Client: A phenylalanine sits midway along the target strand that my binder pairs with. The target is a PRC-barrel domain-containing protein from Eubacteriales, and the design is an 81-residue minibinder.

Target sequence: MLKTKDFYLMKVYDIKGKYLGVIEDLCIDFYNAAVKGFFISNFMLLSNKNFASIDDIISLDEVLIVKKIVHFKGLTFRNIKDMDIIDTNNIMKGALEDLLIEKKDLSIKGLIMSSGLFDKMIKGKEILLVNECILGEDFILYHGSESIKFKAIPHKKINENIQKV

Starting binder: MPGYAVAEVRYRDSDGEEWVGFVIVTARNVERAEELARRIAEYIAGDDDELVERIRVARSEEELERVFEEMLEEALERLRR

Predicted complex (target, then binder):
């Protein structure tokens, strides 16, 4: 499982090994809960081609290999990052921090939201199912009733904490 | 009446650092809570579902807290070695 941060600055090449640039941002299709492709930046090229469609991806691993890049405009993850998430009772739940993305098909499975100061001490996050979210102009509406919390403890720090506690 | 579940998952972040994670779900019933906990834990584990250590369910918030505390203590004991 990947997050949006796992893609930023990933190097991009074509099928002949030509360097095309780095992933600058993701193109989001919120309605269909999918990444449409990647926006690419290359300071050294004088081209307006800026986008690798998901349909042109050959491989996605440590680097992205694509058939081609094109010119495209669309919704970016940065356009929606930090948007307020509000429930149907008009109560602020938090803000969009990241997305939970399936590596195999680049579908979006969930929204990752920071819920509060104390959740960050154990790397706590809340996950909202994408099908229970509606992207609005100014905020994201959450209309679900379920709670999915994720808490994580680092393996190295657990071993150190056991010795200290 | 709500249902609860906790899934324990091991995973590596993008920097290669290892983590023990807990997916804690409240849902409309236990079956749904378990389904969601498993699905999210498998998403976090990626293609290696052996990293999903276990899933436990609960039928109250009090039981959920005990289940999570027990799972956390047992995970800490396994990692102490």
């Amino acid at each position: 499982m990947l997050k949006t941060k796992d893609f930023y600055l990933m190097k991009v090449y074509d099928i002949k090994g030509k360097y095309l640039g780095v992933i600058e941002d993701l193109c989001i299709d919120f309605y269909n809960a999918a990444v449409k492709g990647f926006f690419i930046s290359n300071f050294m090229l004088l081209s307006n081609k800026n986008f690798a469609s998901i349909d042109d991806i050959i491989s996605l691993d440590e680097v992205l290999i694509v058939k081609k890049i094109v010119h495209f405009k669309g919704l970016t993850f940065r356009n929606i990052k930090d948007m307020d998430i509000i429930d149907t009772n008009n109560i602020m739940k938090g803000a969009l921090e990241d997305l939970l993305i399936e590596k195999k098909d680049l579908s979006i499975k969930g929204l990752i939201m920071s819920s509060g100061l104390f959740d960050k001490m154990i790397k706590g996050k809340e996950i909202l199912l994408v099908n229970e979210c509606i992207l609005g102009e100014d905020f994201i509406l959450y209309h679900g009733s379920e709670s999915i919390k994720f808490k994580a403890i680092p393996h190295k720090k657990i071993n150190e904490n056991i010795q200290k506690v | 009446m709500p249902g609860y579940a906790v899934a324990e998952v091991r995973y590596r972040d993008s920097d290669g650092e290892e983590w023990v994670g807990f997916v804690i779900v409240t849902a409309r019933n236990v079956e749904r809570a378990e389904e969601l906990a498993r699905r999210i834990a498998e998403y976090i584990a990626g293609d290696d579902d052996e990293l999903v250590e276990r899933i436990r369910v609960a039928r109250s918030e009090e039981e959920l807290e005990r289940v999570f505390e027990e799972m956390l203590e047992e995970a800490l004991e396994r990692l102490r070695r």

Consultant: That is target Phe150. The binder's second strand forms backbone hydrogen bonds along target Ser147 to His155, with both binder helices adding side-chain contacts. All structures and binding effects here are predictions, untested by any assay. Each variant is compared with the baseline, the best design so far.

Client: What about p.Tyr11Phe/p.Arg32Thr? Binder Tyr11, in the first strand, touches target Phe150 and Ala152, while Arg32, in the first helix, forms a salt bridge with target Glu146.

Consultant: The modelled interface deteriorates sharply. Phe11 keeps only target Ala152, and Thr32 makes no lasting contact. Losing the charge pair is a plausible cause, though the missing tyrosine hydroxyl may also matter.

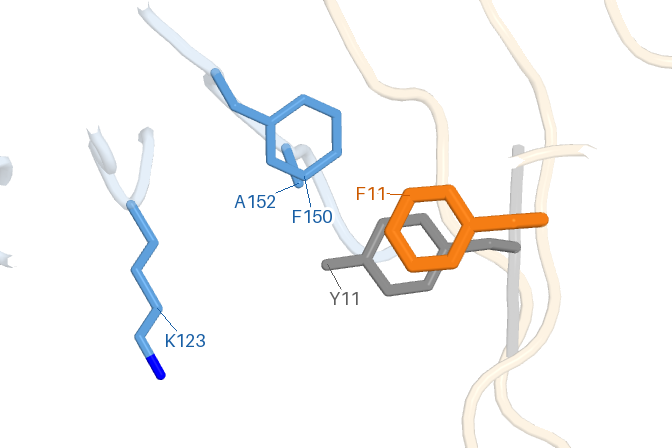
Binder p.Tyr11Phe, with the old side chain gray, the new one orange, and target Lys123, Phe150 and Ala152 blue. These views use one predicted model apiece and draw its polar contacts as dashes; the text goes by what most predictions agree on, which may be fewer bonds.

Client: And p.Trp19Phe/p.Phe22Tyr, in the second strand? Binder Trp19 lies against target Ala152, Ile153 and Pro154, and binder Phe22 pairs through its backbone with target Lys151.

Consultant: The modelled interface improves, and both replacements enter the baseline. Phe19 retains target Ile153 and Pro154, Tyr22 keeps the pairing, and binder Leu72 now reaches target Ile153. A smaller ring at 19 may let the surfaces settle together, but either replacement could be responsible.

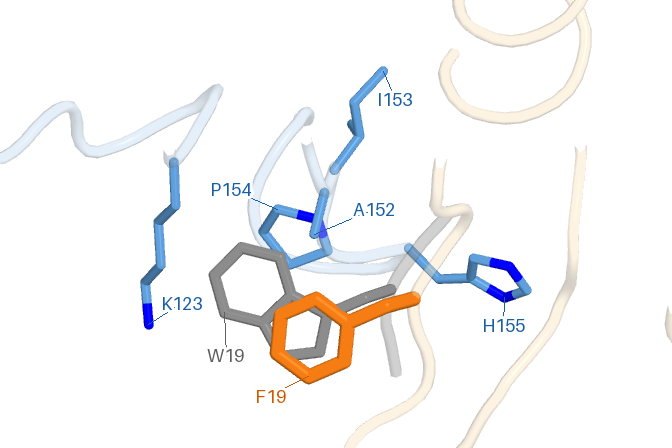
Binder p.Trp19Phe beside target Ala152, Ile153, Pro154 and His155.

Client: How does p.Val25Met/p.Arg32His fare? Binder Val25 rests on target Ile148, and binder Arg32 bridges to target Glu146.

Consultant: The modelled interface deteriorates greatly. No reliable binding arrangement emerges, so contacts cannot explain it. Methionine may fit the strand less well than compact valine, and a mostly uncharged histidine would be a poor partner for glutamate.

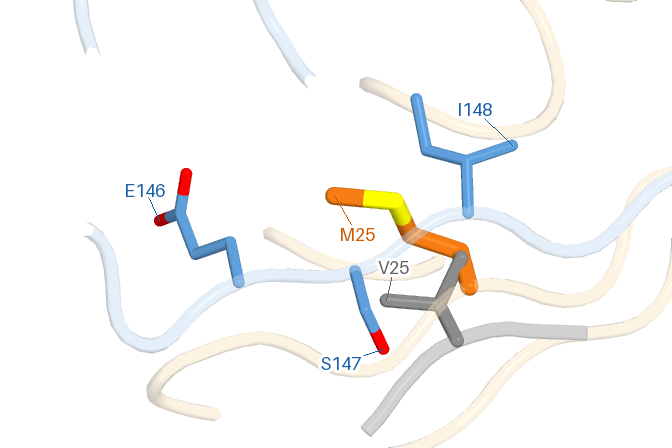
Binder p.Val25Met near target Glu146, Ser147 and Ile148.

Client: Consider p.Glu18Leu/p.Val25Tyr. Binder Glu18 hydrogen-bonds to target His155 through backbone and side chain, while binder Val25 meets target Ile148.

Consultant: There is a large deterioration in the modelled interface, and the binder cannot be placed with confidence. Leucine has no side-chain hydrogen bond to offer, and tyrosine may crowd the strand pairing, though both explanations are conjecture.

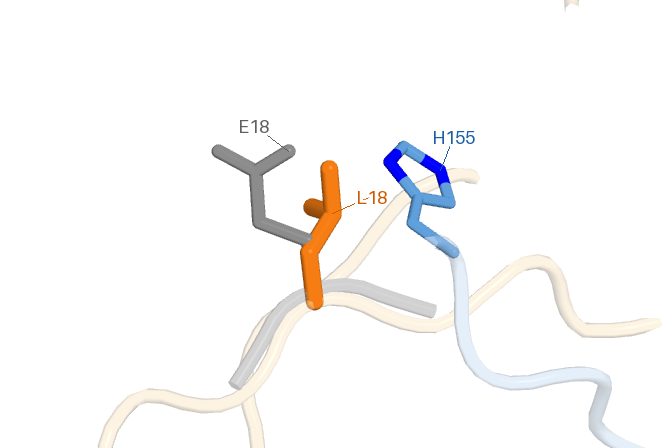
Binder p.Glu18Leu, laid onto the earlier design's pose, with target His155.

Client: What happens with p.Phe19Leu/p.Ile40Trp? Binder Phe19 covers target Ile153 and Pro154, and Ile40, in the binder's first helix, touches target Ile148.

Consultant: The modelled interface deteriorates markedly. Trp40 adds target Leu100, Lys109 and Ile127, but Leu19 loses target Ile153, and binder Ser14 parts from target Asp6. The bulky indole may shift the binder, gaining local contacts at the expense of distant ones.

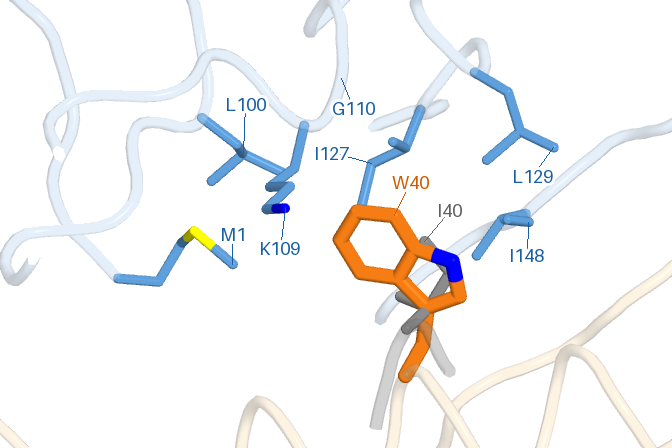
Binder p.Ile40Trp among target Leu100, Lys109, Ile127 and Ile148.

Client: And p.Arg10Phe/p.Arg39Leu? These arginines, in the first strand and first helix, only graze target His155 and Leu129, respectively.

Consultant: Here the modelled interface deteriorates. Neither new side chain holds a contact with the target, and the small shifts elsewhere explain little. Exchanging charges for hydrophobic groups that find no partner may be the cost.

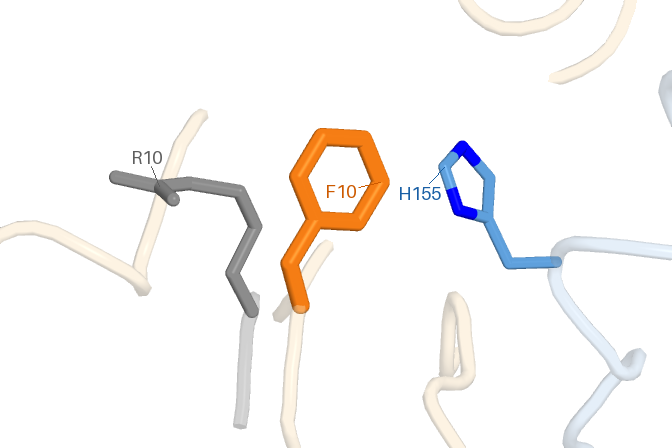
Binder p.Arg10Phe with target His155.

Client: What of p.Tyr22Trp/p.Ile24Gln? Binder Tyr22 pairs with target Lys151, and binder Ile24 pairs with target Lys149 while leaning on Lys151.

Consultant: The modelled interface is essentially unchanged, so the baseline stays. Both backbone bonds survive, and Trp22 gains target Ile153 as binder Leu72 loses it. These positions probably tolerate variety because they pair through the backbone.

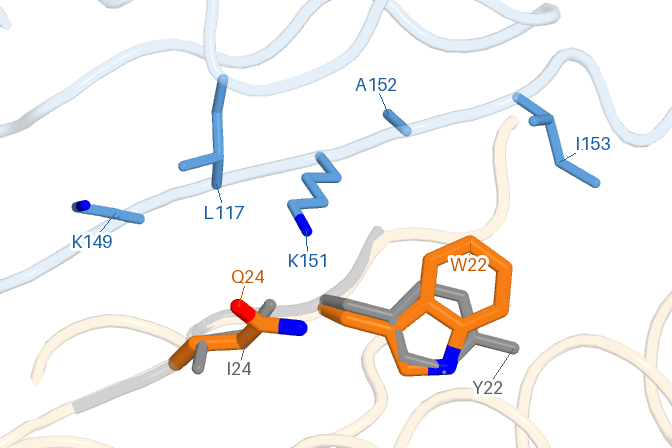
Binder p.Tyr22Trp/p.Ile24Gln with target Leu117, Lys149, Lys151 and Ile153.

Client: How about p.Phe19Arg/p.Ile24Lys? The binder's Phe19 ring sits on target Ile153 and Pro154, and its Ile24 side chain on target Lys151.

Consultant: The modelled interface holds roughly level, and neither replacement is kept. Arg19 hydrogen-bonds to target His155 and the Ile153 backbone, while binder Lys24 retains only its backbone pairing. New polar bonds may offset the lost packing.

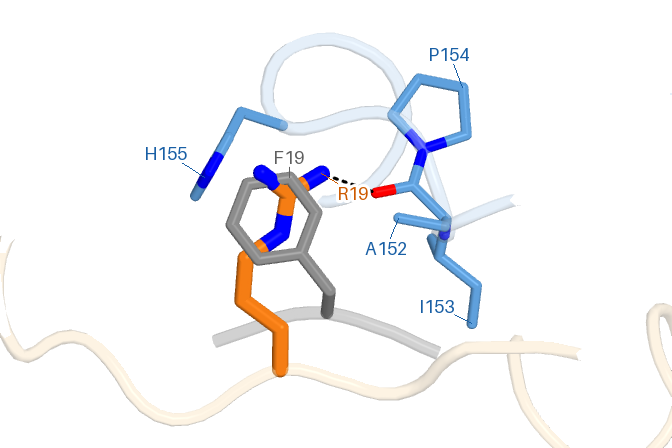
Binder p.Phe19Arg beside target Ala152, Ile153, Pro154 and His155.

Client: Take p.Tyr22Gln/p.Val23Tyr. Binder Tyr22 pairs with target Lys151, and binder Val23 presses against target Phe150.

Consultant: The modelled interface deteriorates severely, leaving no dependable picture of the complex. Since position 22 accepts other side chains, I suspect tyrosine is too large for the space against Phe150, but the pair does not isolate that.

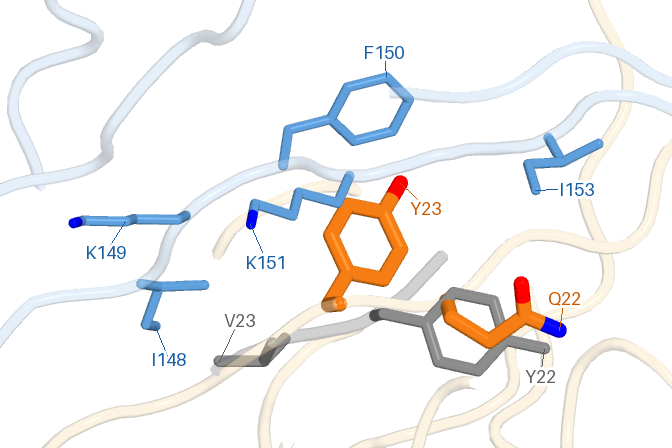
Binder p.Tyr22Gln/p.Val23Tyr with target Ile148, Phe150, Lys151 and Ile153.

Client: What does p.Glu18Arg/p.Ile40Tyr do? Binder Glu18 bonds to target His155, and binder Ile40 contacts target Ile148.

Consultant: It makes the modelled interface deteriorate. Arg18 keeps the backbone bond but loses the side-chain one. Tyr40 adds target Leu100, Ile127 and Leu129 and bonds to the Lys109 backbone, yet binder Leu36 leaves target Glu146. As with tryptophan, a large ring here may disturb the fit elsewhere.

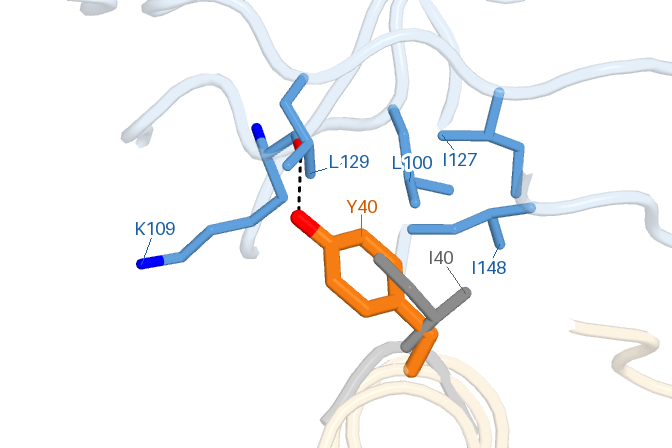
Binder p.Ile40Tyr among target Leu100, Lys109, Ile127, Leu129 and Ile148.

Client: And p.Ser14Thr/p.Phe68Ile? Ser14, in a binder loop, hydrogen-bonds to target Asp6, and Phe68, in the binder's second helix, lies against target Lys151.

Consultant: With that pair the modelled interface deteriorates. Thr14 preserves the bond, but Ile68 has no stable contact, and binder Leu72 and Leu76 lose target Ile153 and Ile158. The aromatic ring probably helps seat that helix.

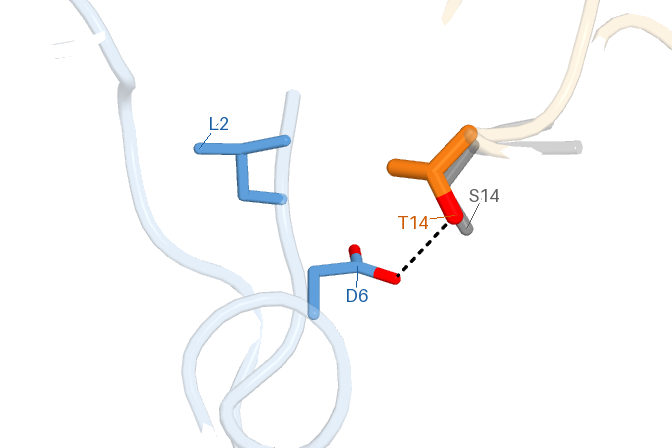
Binder p.Ser14Thr near target Leu2 and Asp6.

Client: What follows from p.Val20Thr/p.Tyr43Asn? Binder Val20 pairs with target Ile153, and Tyr43, in the binder's first helix, rests on target Leu100 and Lys109.

Consultant: The modelled interface deteriorates steeply. Thr20 adds hydrogen bonds to target His155, but Asn43 merely brushes target Met1 and Glu102, and binder Ile40 loses target Ile148. Short, polar asparagine seems unable to replace the ring's packing.

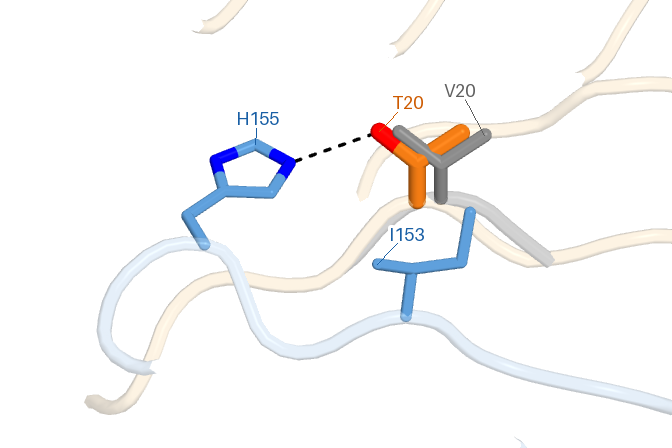
Binder p.Val20Thr with target Ile153 and His155.

Client: How does p.Gly21Val/p.Tyr43Leu compare? Binder Gly21, in the second strand, scarcely meets target Phe150, Lys151 and Ala152, while binder Tyr43 covers target Leu100 and Lys109.

Consultant: The modelled interface deteriorates. Val21 takes up target Phe150 and Ala152 as binder Tyr11 loses both, and Leu43 trades target Leu100 for Met1. Glycine may be useful because it leaves room for Tyr11.

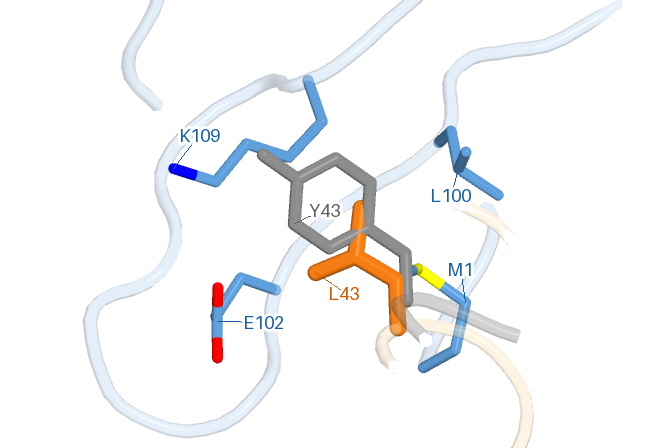
Binder p.Tyr43Leu among target Met1, Leu100, Glu102 and Lys109.

Client: What about p.Arg10Pro/p.Val23Arg? Binder Arg10 skims target His155, and binder Val23 sits against target Phe150.

Consultant: Deterioration of the modelled interface is large, with no trustworthy placement from which to read contacts. Proline could disrupt the first strand, and arginine would put a long, charged group where a small hydrophobic one fits.

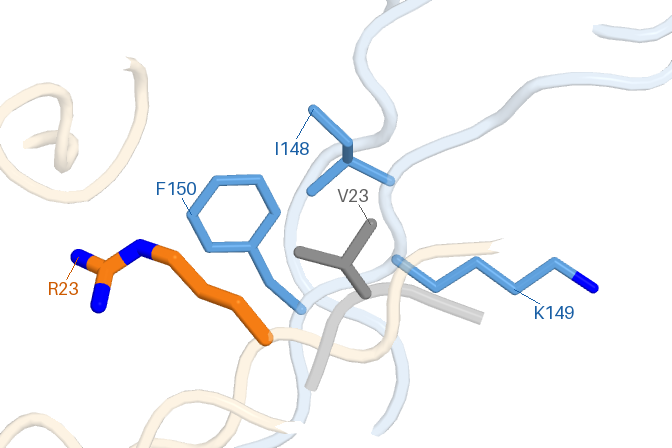
Binder p.Val23Arg beside target Ile148, Lys149 and Phe150.

Client: And p.Tyr22Leu/p.Arg28Asn? Binder Tyr22 pairs with target Lys151, and Arg28, in a binder loop, forms a salt bridge with target Glu146.

Consultant: The modelled interface improves, and both join the baseline. Leu22 keeps the pairing, while Asn28 only lightly meets target Ser145 and Glu146. Binder Leu64 and Glu65 gain target Phe118, and binder Ile24 shifts its packing from target Lys151 to Lys149. The smaller leucine may let the second helix approach, though its effect cannot be separated from that of Asn28.

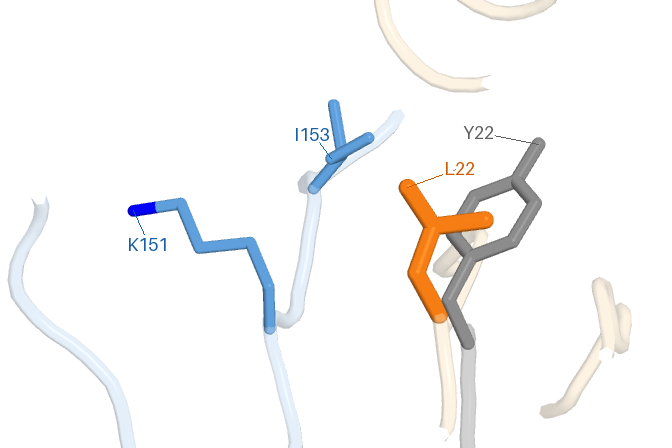
Binder p.Tyr22Leu with target Lys151 and Ile153.

Client: What happens with p.Phe19Trp/p.Leu22Phe? Binder Phe19 touches target Ile153 and Pro154, and binder Leu22 pairs with target Lys151.

Consultant: The modelled interface deteriorates sharply. Binder Trp19 and Tyr11 regain target Ala152, but binder Ser14 loses target Asp6, and binder Glu18 stops packing against target His155. This variant differs from the start only by Asn28, suggesting that the smaller side chains at 19, 22 or both matter to the gains.

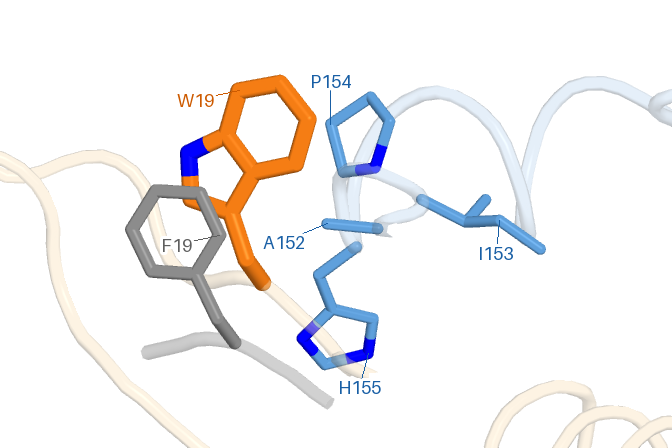
Binder p.Phe19Trp beside target Ala152, Ile153, Pro154 and His155.

Client: Which design comes out best overall?

Consultant: The one carrying p.Trp19Phe/p.Phe22Leu/p.Arg28Asn. Its modelled interface improves greatly on the start and is predicted with confidence.

Final binder: MPGYAVAEVRYRDSDGEEFVGLVIVTANNVERAEELARRIAEYIAGDDDELVERIRVARSEEELERVFEEMLEEALERLRR

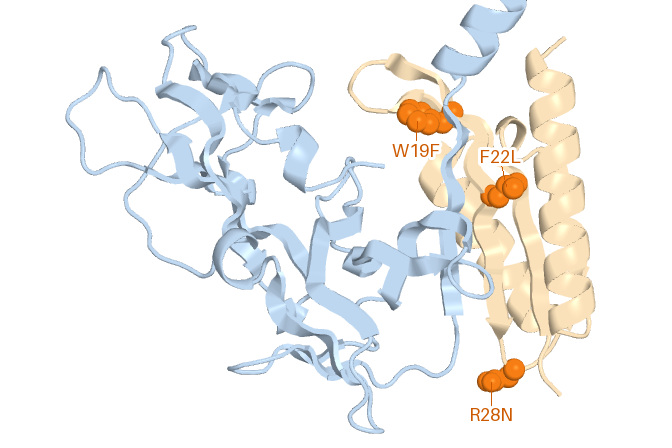
The whole final complex, with the target pale blue, the binder pale orange and side chains that differ from the start as orange spheres.

Client: So what does this target want from a binder?

Consultant: The predictions favor a strand whose backbone, at binder positions 18, 20, 22, 24 and 26, pairs with target His155, Ile153, Lys151, Lys149 and Ser147. Beside it they favor compact hydrophobic residues: binder Val23 and Ile44 on target Phe150, and binder Val25 and Ile40 on target Ile148. Binder Phe19 and Leu22 are the preferred combination, although 19, 22 and 24 allow some variety.

Around that core, they favor aromatic rings, with binder Tyr11 on target Phe150, binder Tyr43 on target Leu100 and Lys109, and binder Phe68 on target Leu117, Phe118 and Lys151. At the edges, binder Ser14, Arg32 and Asp47 supply polar partners for target Asp6, Glu146 and Lys104, while the salt bridge from binder position 28 appears dispensable.

They disfavor added bulk at binder positions 21, 23, 25 and 40, removing the rings at 43 and 68, and giving up Arg32. Because replacements come in pairs, these single-position lessons are inferences. Extra local contacts often accompany weaker predicted binding when contacts elsewhere slip.